# Designing a minibinder for an Alpha-2-MRAP_C domain-containing protein

The target is an Alpha-2-MRAP_C domain-containing protein from Onchocercidae, and the sequence used may be just one domain of it.

Target sequence: MQLFNKFNGNTLNGNSFEMSDKLNRELKMYHNNLIDSYDKLHRKVAQISEKVFNNEKVQNLWHLAVQNPNFTTSELESIRIELNHFDKRLEKMKYYDEELRAVKKQQEKLGKLNVFDEDVSSFEEENKRLQRKLRKLENYLETKIIHTEL

Starting binder, 72 residues: SDAEAALAAFAKTVRKKLKNGGPKAVRKFLKKKRRSFFDDDDDDDAEDAAIMGQMIRIGLQALLQYKKEQLQ

The predicted pose of the binder on its target:
């Protein structure tokens, strides 16, 4: 739209044909760009709508990653793989923690006096260590996906 | 179901280890199971996560029960 009619007199027939050809090419490129943009948006909407992960935090991180314009397709695939790994470890931690709590309740019922099971305590200490590792992984992924500075 | 059969087989294995090697054998077995559960890069499905967690519970409950019987 940079056009002002600089045409004086009539070179209109030559300029009209040239201008009509340029306009047709620009409209075709604009149309193709619009179709491409629409296709990209449609694919992103489909990716956002599809449930890929079990954990809601992981699913939310994936949605943020897909919406981030700074990620290439290759980077998104790498992120999807890392999020899948994180999602599976969260599921394992969830079940481990639940079962350990059940054992702890049984220990409390059995322990009238000083019945201390070092094995249960050892597994509880390892559980805390694993939870810290998962929190570090969560922070890494959040920084990578949300804080794409630098 | 296959999950119930796997848990029953695991419980039987724990009882056998407890009989043959006492609490120490069971403790060693459970620590190996825990390591496999969390550090395995295997692509085992999330459905196995629940079963593996229950196996650890079964093993720890067996140790607690053994200790209870020793105190009585």
């Amino acid at each position: 739209m940079q056009l002002f009619n600089k045409f004086n007199g009539n070179t209109l027939n030559g300029n009209s044909f040239e201008m009509s050809d340029k306009l047709n090419r620009e409209l075709k490129m604009y149309h193709n760009n619009l179709i491409d943009s629409y296709d990209k948006l449609h694919r992103k909407v489909a990716q956002i709508s599809e449930k890929v992960f079990n954990n809601e935090k992981v699913q939310n991180l994936w949605h943020l990653a897909v919406q981030n314009p700074n990620f290439t397709t290759s980077e998104l695939e790498s992120i999807r793989i890392e999020l899948n790994h994180f999602d599976k470890r969260l599921e394992k931690m969830k079940y481990y923690d639940e079962e350990l709590r059940a054992v702890k309740k049984q220990q409390e019922k059995l322990g009238k006096l000083n019945v201390f099971d070092e094995d249960v305590s050892s597994f509880e200490e390892e559980n805390k260590r694993l939870q810290r590792k998962l929190r570090k992984l969560e922070n890494y992924l959040e920084t990578k996906i949300i804080h794409t500075e630098l | 179901s296959d999950a119930e059969a796997a848990l029953a087989a695991f419980a039987k294995t724990v009882r056998k280890k407890l009989k043959n090697g006492g609490p120490k054998a069971v403790r060693k077995f459970l620590k190996k199971k825990r390591r496999s559960f969390f550090d395995d890069d295997d692509d085992d499905d999330a459905e196995d996560a629940a079963i593996m967690g229950q196996m650890i519970r079964i093993g720890l409950q067996a140790l607690l029960q053994y200790k209870k019987e020793q105190l009585q």

The site is mostly helical, mixing the target's aromatic Tyr95, Tyr96 and Phe123 with charged residues such as Lys92, Glu99 and Asp119. The binder faces it with helices 2 and 3. All structures and outcomes here are computed predictions that no experiment has verified.

Each candidate mutates the binder and is compared with the parent sequence, the best design so far.

## 1. Positions 46 and 50

Changing alanine 46 to glutamate and alanine 50 to lysine seems to enhance predicted affinity. In helix 3, Ala46 only grazes the target's Asn54 and Glu91. Glu46 rests against Glu91 and Tyr95 and hydrogen-bonds to the tyrosine, which may outweigh the nearby like charge. Lys50 keeps alanine's contact with Tyr95. Credit cannot be divided, and both mutations enter the parent sequence.

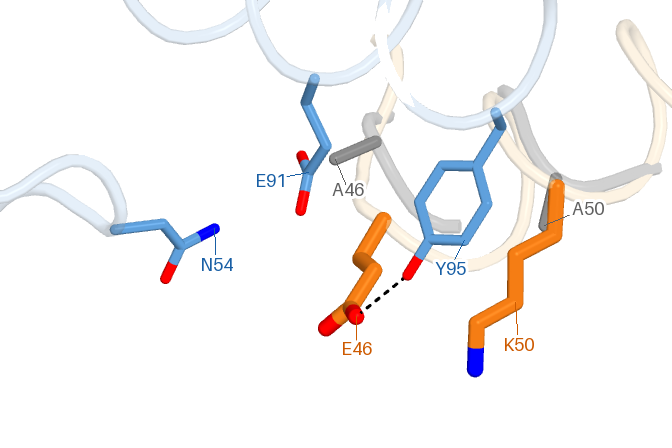
Alanine 46 to glutamate and alanine 50 to lysine near target Asn54, Glu91 and Tyr95, with old side chains gray, new ones orange and target residues blue. Each close-up shows one of several predicted models, with close polar atoms joined by dashes; some don't hold up in repeat predictions, and the text doesn't count them.

## 2. Position 61

The glutamine 61 to isoleucine variant's predicted affinity increases. This helix 3 position gives up a hydrogen bond to the target's Gln106 but still touches it, and now reaches Val103. Nonpolar contact plausibly suits this spot better, though binder Lys67 also gains salt bridges to target Asp117 and Asp119. Ile61 is carried forward.

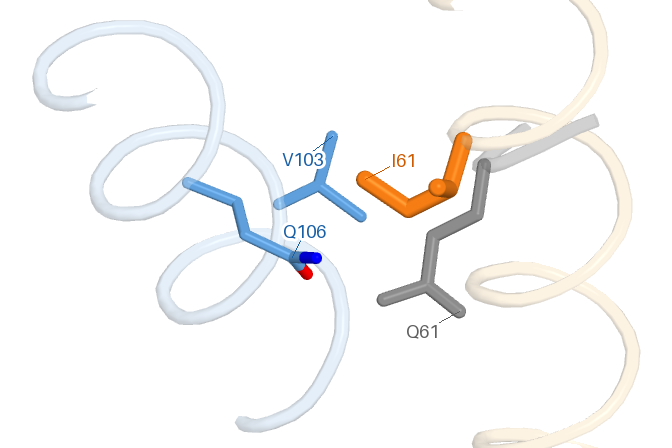
Glutamine 61 to isoleucine beside target Val103 and Gln106.

## 3. Position 49

Should alanine 49 become methionine, predicted recognition of the target will continue essentially unaltered. The longer helix 3 side chain adds target Lys88 to its contacts with Glu91, Lys92 and Tyr95. Binder Arg34, however, loses its hydrogen bond to target Tyr96, perhaps offsetting the gain. Ala49 stays.

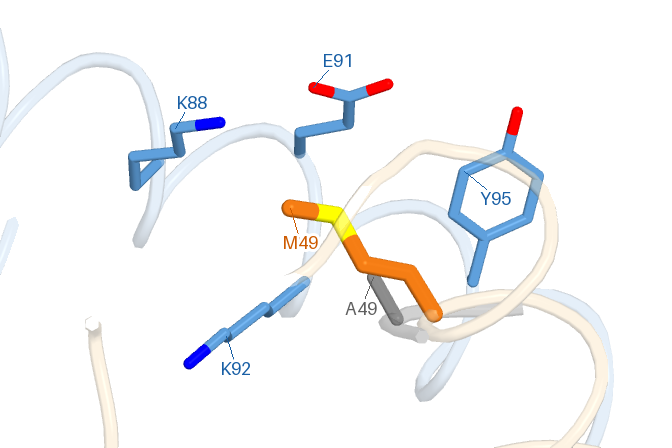
Alanine 49 to methionine among target Lys88, Glu91, Lys92 and Tyr95.

## 4. Position 41

Modelling aspartate 41 to asparagine suggests unchanged binding. This loop residue trades a salt bridge with the target's Arg89 for a backbone hydrogen bond to Lys92, so its charge appears dispensable. The parent sequence stands.

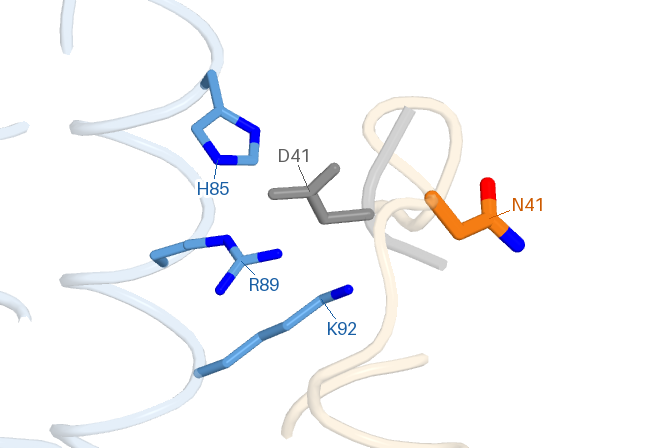
Aspartate 41 to asparagine near target His85, Arg89 and Lys92.

## 5. Positions 44 and 49

The predicted effect of aspartate 44 to tyrosine with alanine 49 to methionine is neutral. In the loop, Tyr44 still touches the target's Lys92 but lacks aspartate's salt bridge to it and backbone hydrogen bond to Lys88. Met49 again reaches Lys88. The extra bulk brings no evident benefit, and neither mutation is kept.

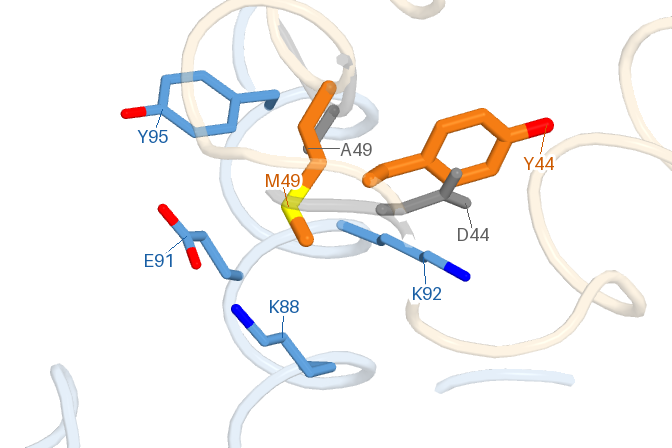
Aspartate 44 to tyrosine and alanine 49 to methionine near target Lys88, Glu91, Lys92 and Tyr95.

## 6. Positions 27 and 31

Given arginine 27 to asparagine and lysine 31 to glutamate, the model expects about the same binding. In helix 2, a hydrogen bond replaces position 27's salt bridge to target Asp119, while Glu31 preserves the contact with Phe123. A new salt bridge from binder Arg34 to target Glu126 may compensate. The pair is set aside.

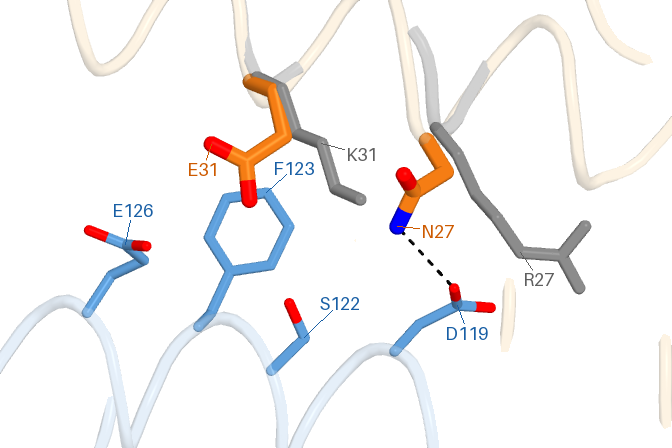
Arginine 27 to asparagine and lysine 31 to glutamate near target Asp119, Ser122, Phe123 and Glu126.

## 7. Positions 46 and 60

Changing glutamate 46 to lysine and leucine 60 to phenylalanine seems to diminish predicted affinity sharply. Lys46 makes no steady contact, forfeiting the target's Glu91 and Tyr95. In helix 3, Phe60 retains leucine's contacts with Val103 and Phe123 but loses Asp119, and the binder shifts. The ring may be too bulky, although either mutation could be responsible. Both are dropped.

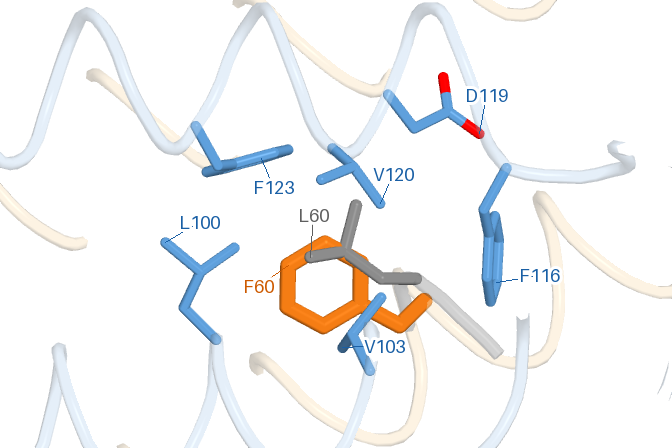
Leucine 60 to phenylalanine among target Leu100, Val103, Phe116, Asp119, Val120 and Phe123.

## 8. Positions 44 and 46

With aspartate 44 to glutamate and glutamate 46 to methionine, predicted affinity is maintained. Glu44 keeps only the salt bridge to the target's Lys92. Met46 leaves Tyr95 to lie against Lys88, Glu91 and Lys92. Relief from like-charge repulsion may balance the lost hydrogen bonds, and the parent sequence remains.

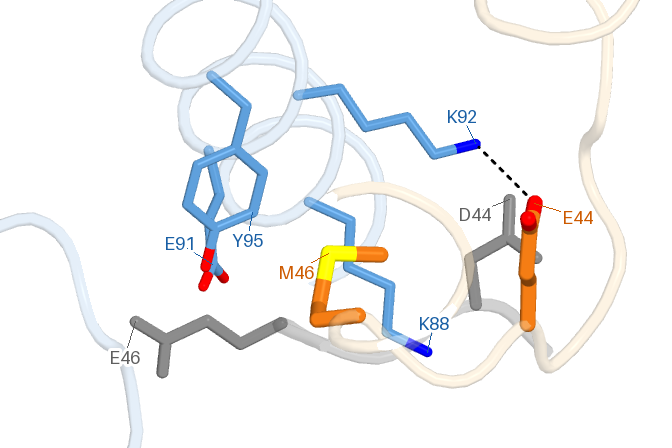
Aspartate 44 to glutamate and glutamate 46 to methionine near target Lys88, Glu91, Lys92 and Tyr95.

## 9. Positions 41 and 61

Should aspartate 41 become glutamine and isoleucine 61 become valine, predicted recognition will hardly change. Gln41 touches the target's Arg89 without a salt bridge, and the shorter Val61 keeps Gln106 but misses Val103. The Val103 contact alone therefore probably does not explain isoleucine's earlier gain. Neither mutation is adopted.

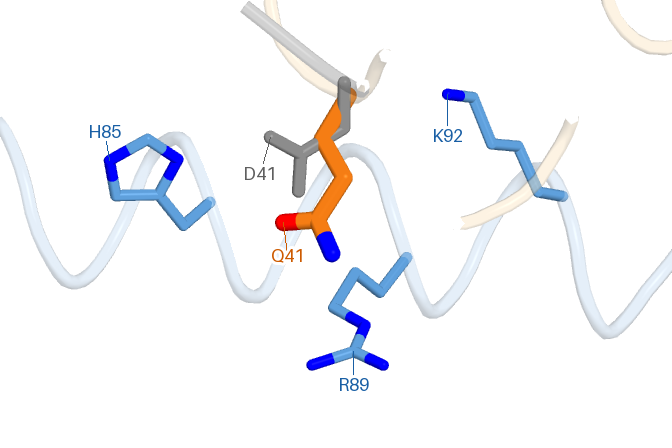
Aspartate 41 to glutamine near target His85, Arg89 and Lys92.

## 10. Positions 30 and 46

Modelling leucine 30 to phenylalanine with glutamate 46 to alanine suggests similar binding. Phe30, in helix 2, meets the target's Phe123 as leucine does, while Ala46 merely brushes Glu91 and Tyr95. Glutamate's hydrogen bond thus looks nonessential, although rearranged helix 2 contacts could mask its loss. The parent sequence is retained.

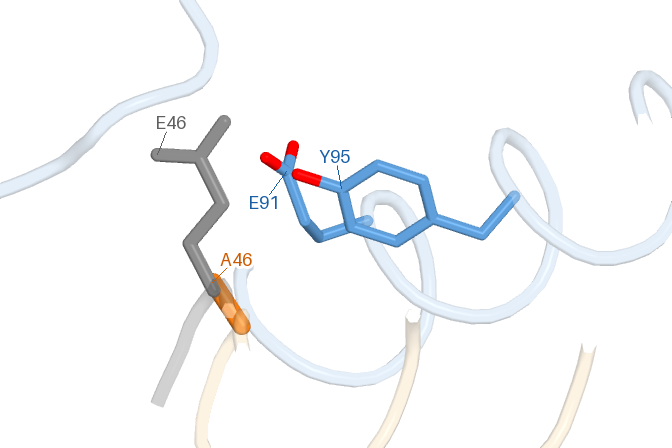
Glutamate 46 to alanine beside target Glu91 and Tyr95.

## 11. Positions 44 and 50

The computed effect of aspartate 44 to methionine with lysine 50 to arginine is neutral. Met44 touches the target's Lys92 without aspartate's polar bonds, and Arg50 lies against Tyr95 much as lysine does. Binder Asp40 gains a possibly compensating salt bridge to target Arg89. Neither mutation is carried forward.

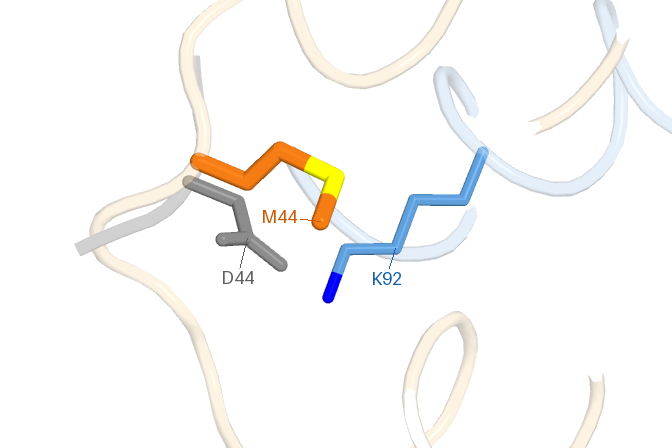
Aspartate 44 to methionine beside target Lys92.

## 12. Positions 34 and 44

Given arginine 34 to lysine and aspartate 44 to histidine, the model expects improved binding. In helix 2, Lys34 preserves contacts with the target's Tyr96, Phe123 and Glu126, now hydrogen-bonding to Tyr96 through the backbone. It adds a salt bridge to Glu126 and a hydrogen bond to Asn127. His44 keeps only the backbone bond to Lys88.

Nearby, binder Lys31 gains a hydrogen bond to target Ser122, and binder Arg35 a salt bridge to Glu126. This richer polar network may explain the gain, though neither mutation is tested alone. Both join the parent sequence.

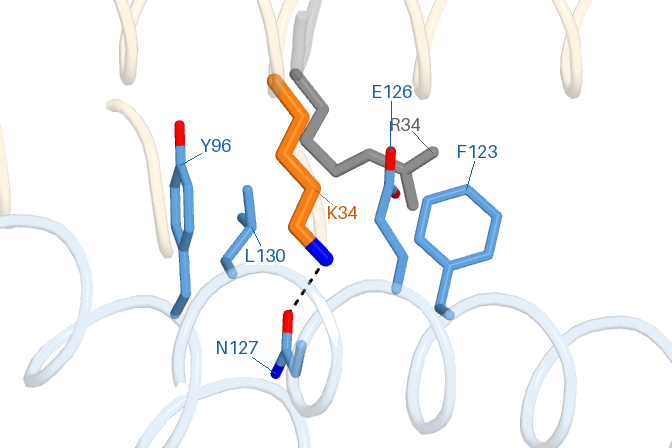
Arginine 34 to lysine among target Tyr96, Phe123, Glu126, Asn127 and Leu130.

## 13. Position 31

Changing lysine 31 to glutamate seems to diminish predicted affinity. Glu31 still touches the target's Phe123 but loses Ser122. Binder Lys34 also loses its hydrogen bonds to Tyr96 and Asn127, and Arg35 its bridge to Glu126. Candidate 6 tolerates this mutation alongside another, but its parent lacks these bonds, so the cost probably depends on context. Lys31 stays.

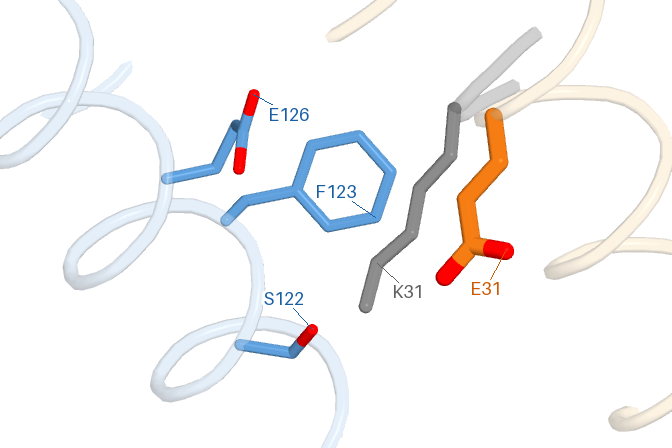
Lysine 31 to glutamate near target Ser122, Phe123 and Glu126.

## 14. Position 52

The methionine 52 to asparagine variant's predicted affinity is maintained. This helix 3 residue stays against the target's Tyr96 and adds a hydrogen bond to it, which may only repay the cost of shedding water from a polar group. Met52 is retained.

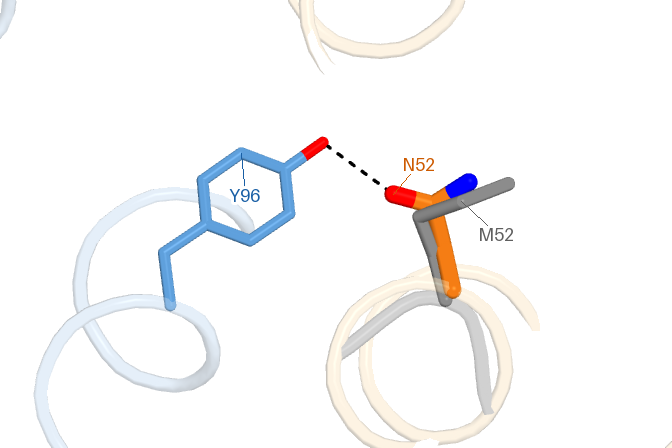
Methionine 52 to asparagine beside target Tyr96.

## 15. Positions 60 and 63

Should leucine 60 become valine and leucine 63 become tryptophan, predicted recognition will deteriorate severely. In the parent's helix 3, both leucines touch the target's Asp119, and Leu60 also meets Val103 and Phe123. The variant cannot be placed reliably on the target, so crowding by tryptophan is only a hypothesis. Both mutations are discarded.

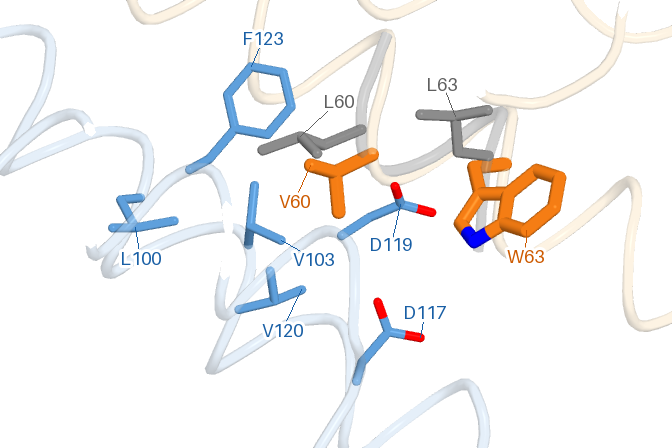
Leucine 60 to valine and leucine 63 to tryptophan, overlaid on the parent's pose near target Leu100, Val103, Asp117, Asp119, Val120 and Phe123.

## 16. Positions 57 and 60

Modelling arginine 57 to histidine with leucine 60 to asparagine suggests much poorer binding. In helix 3, Arg57 forms a salt bridge with the target's Glu99, hydrogen-bonds to Gln106 and touches Ala102 and Val103. His57 merely touches Glu99. Asn60 hydrogen-bonds to Glu99 but puts a polar amide against Val103 and Phe123. Either change could be costly, and neither is kept.

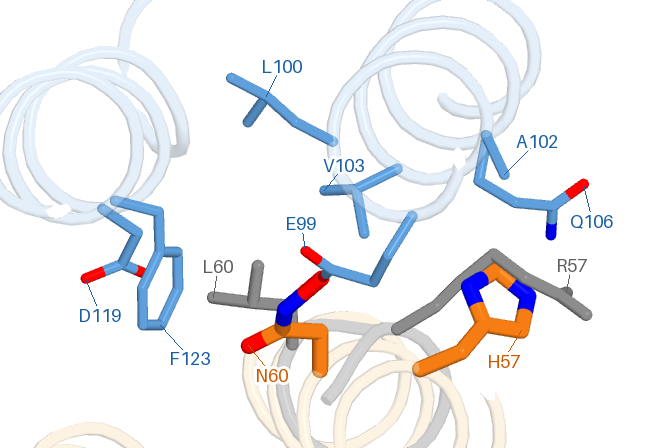
Arginine 57 to histidine and leucine 60 to asparagine near target Glu99, Leu100, Ala102, Val103, Gln106, Asp119 and Phe123.

## 17. Positions 60 and 68

The predicted effect of leucine 60 to valine with lysine 68 to tyrosine is neutral. Val60 loses the target's Asp119 but keeps Val103 and Phe123. Further along helix 3, Lys68 grazes target Leu110, and Tyr68 only skims Leu113. Valine's tolerance here points to Trp63 as the likelier problem in candidate 15. The parent sequence stands.

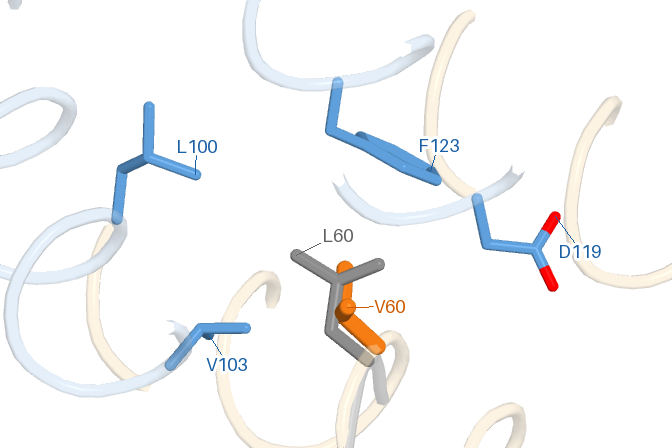
Leucine 60 to valine among target Leu100, Val103, Asp119 and Phe123.

## What this target wants

The best design is candidate 12, carrying Lys34, His44, Glu46, Lys50 and Ile61. Its interface is modelled with confidence, and it is predicted to bind far better than the starting binder.

Final sequence: SDAEAALAAFAKTVRKKLKNGGPKAVRKFLKKKKRSFFDDDDDHDEEDAKIMGQMIRIGLIALLQYKKEQLQ

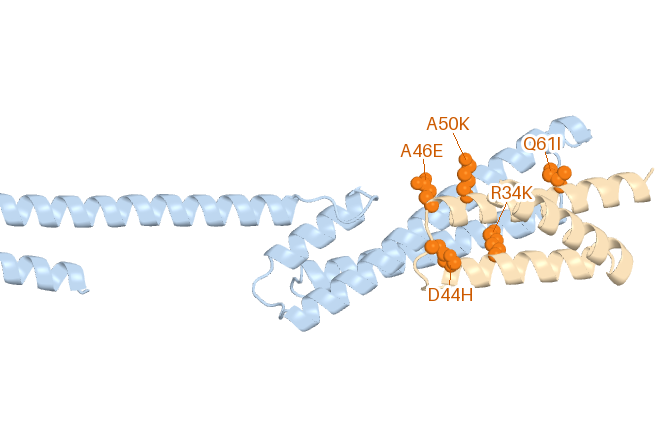
The final complex, with the target pale blue, the binder pale orange and side chains that differ from the start as orange spheres.

The predictions favor a nonpolar center, with leucine or valine at binder position 60 against the target's Val103 and Phe123, and isoleucine or valine at 61. Binder Phe38, never mutated, covers target Met93, Tyr96 and Leu130.

Around this center, they favor positive binder side chains: Lys31, Lys34 and Arg35 toward the target's Ser122, Glu126 and Asn127, Arg57 toward Glu99, and Lys67 toward Asp117 and Asp119. Binder positions 41, 44, 49 and 52 look permissive, and 46 accepts glutamate, methionine or alanine.

The predictions argue against glutamate at 31 once the helix 2 network has formed. They also caution against tryptophan at 63, phenylalanine or asparagine at 60, histidine at 57 and lysine at 46, although each of these is seen only alongside another mutation.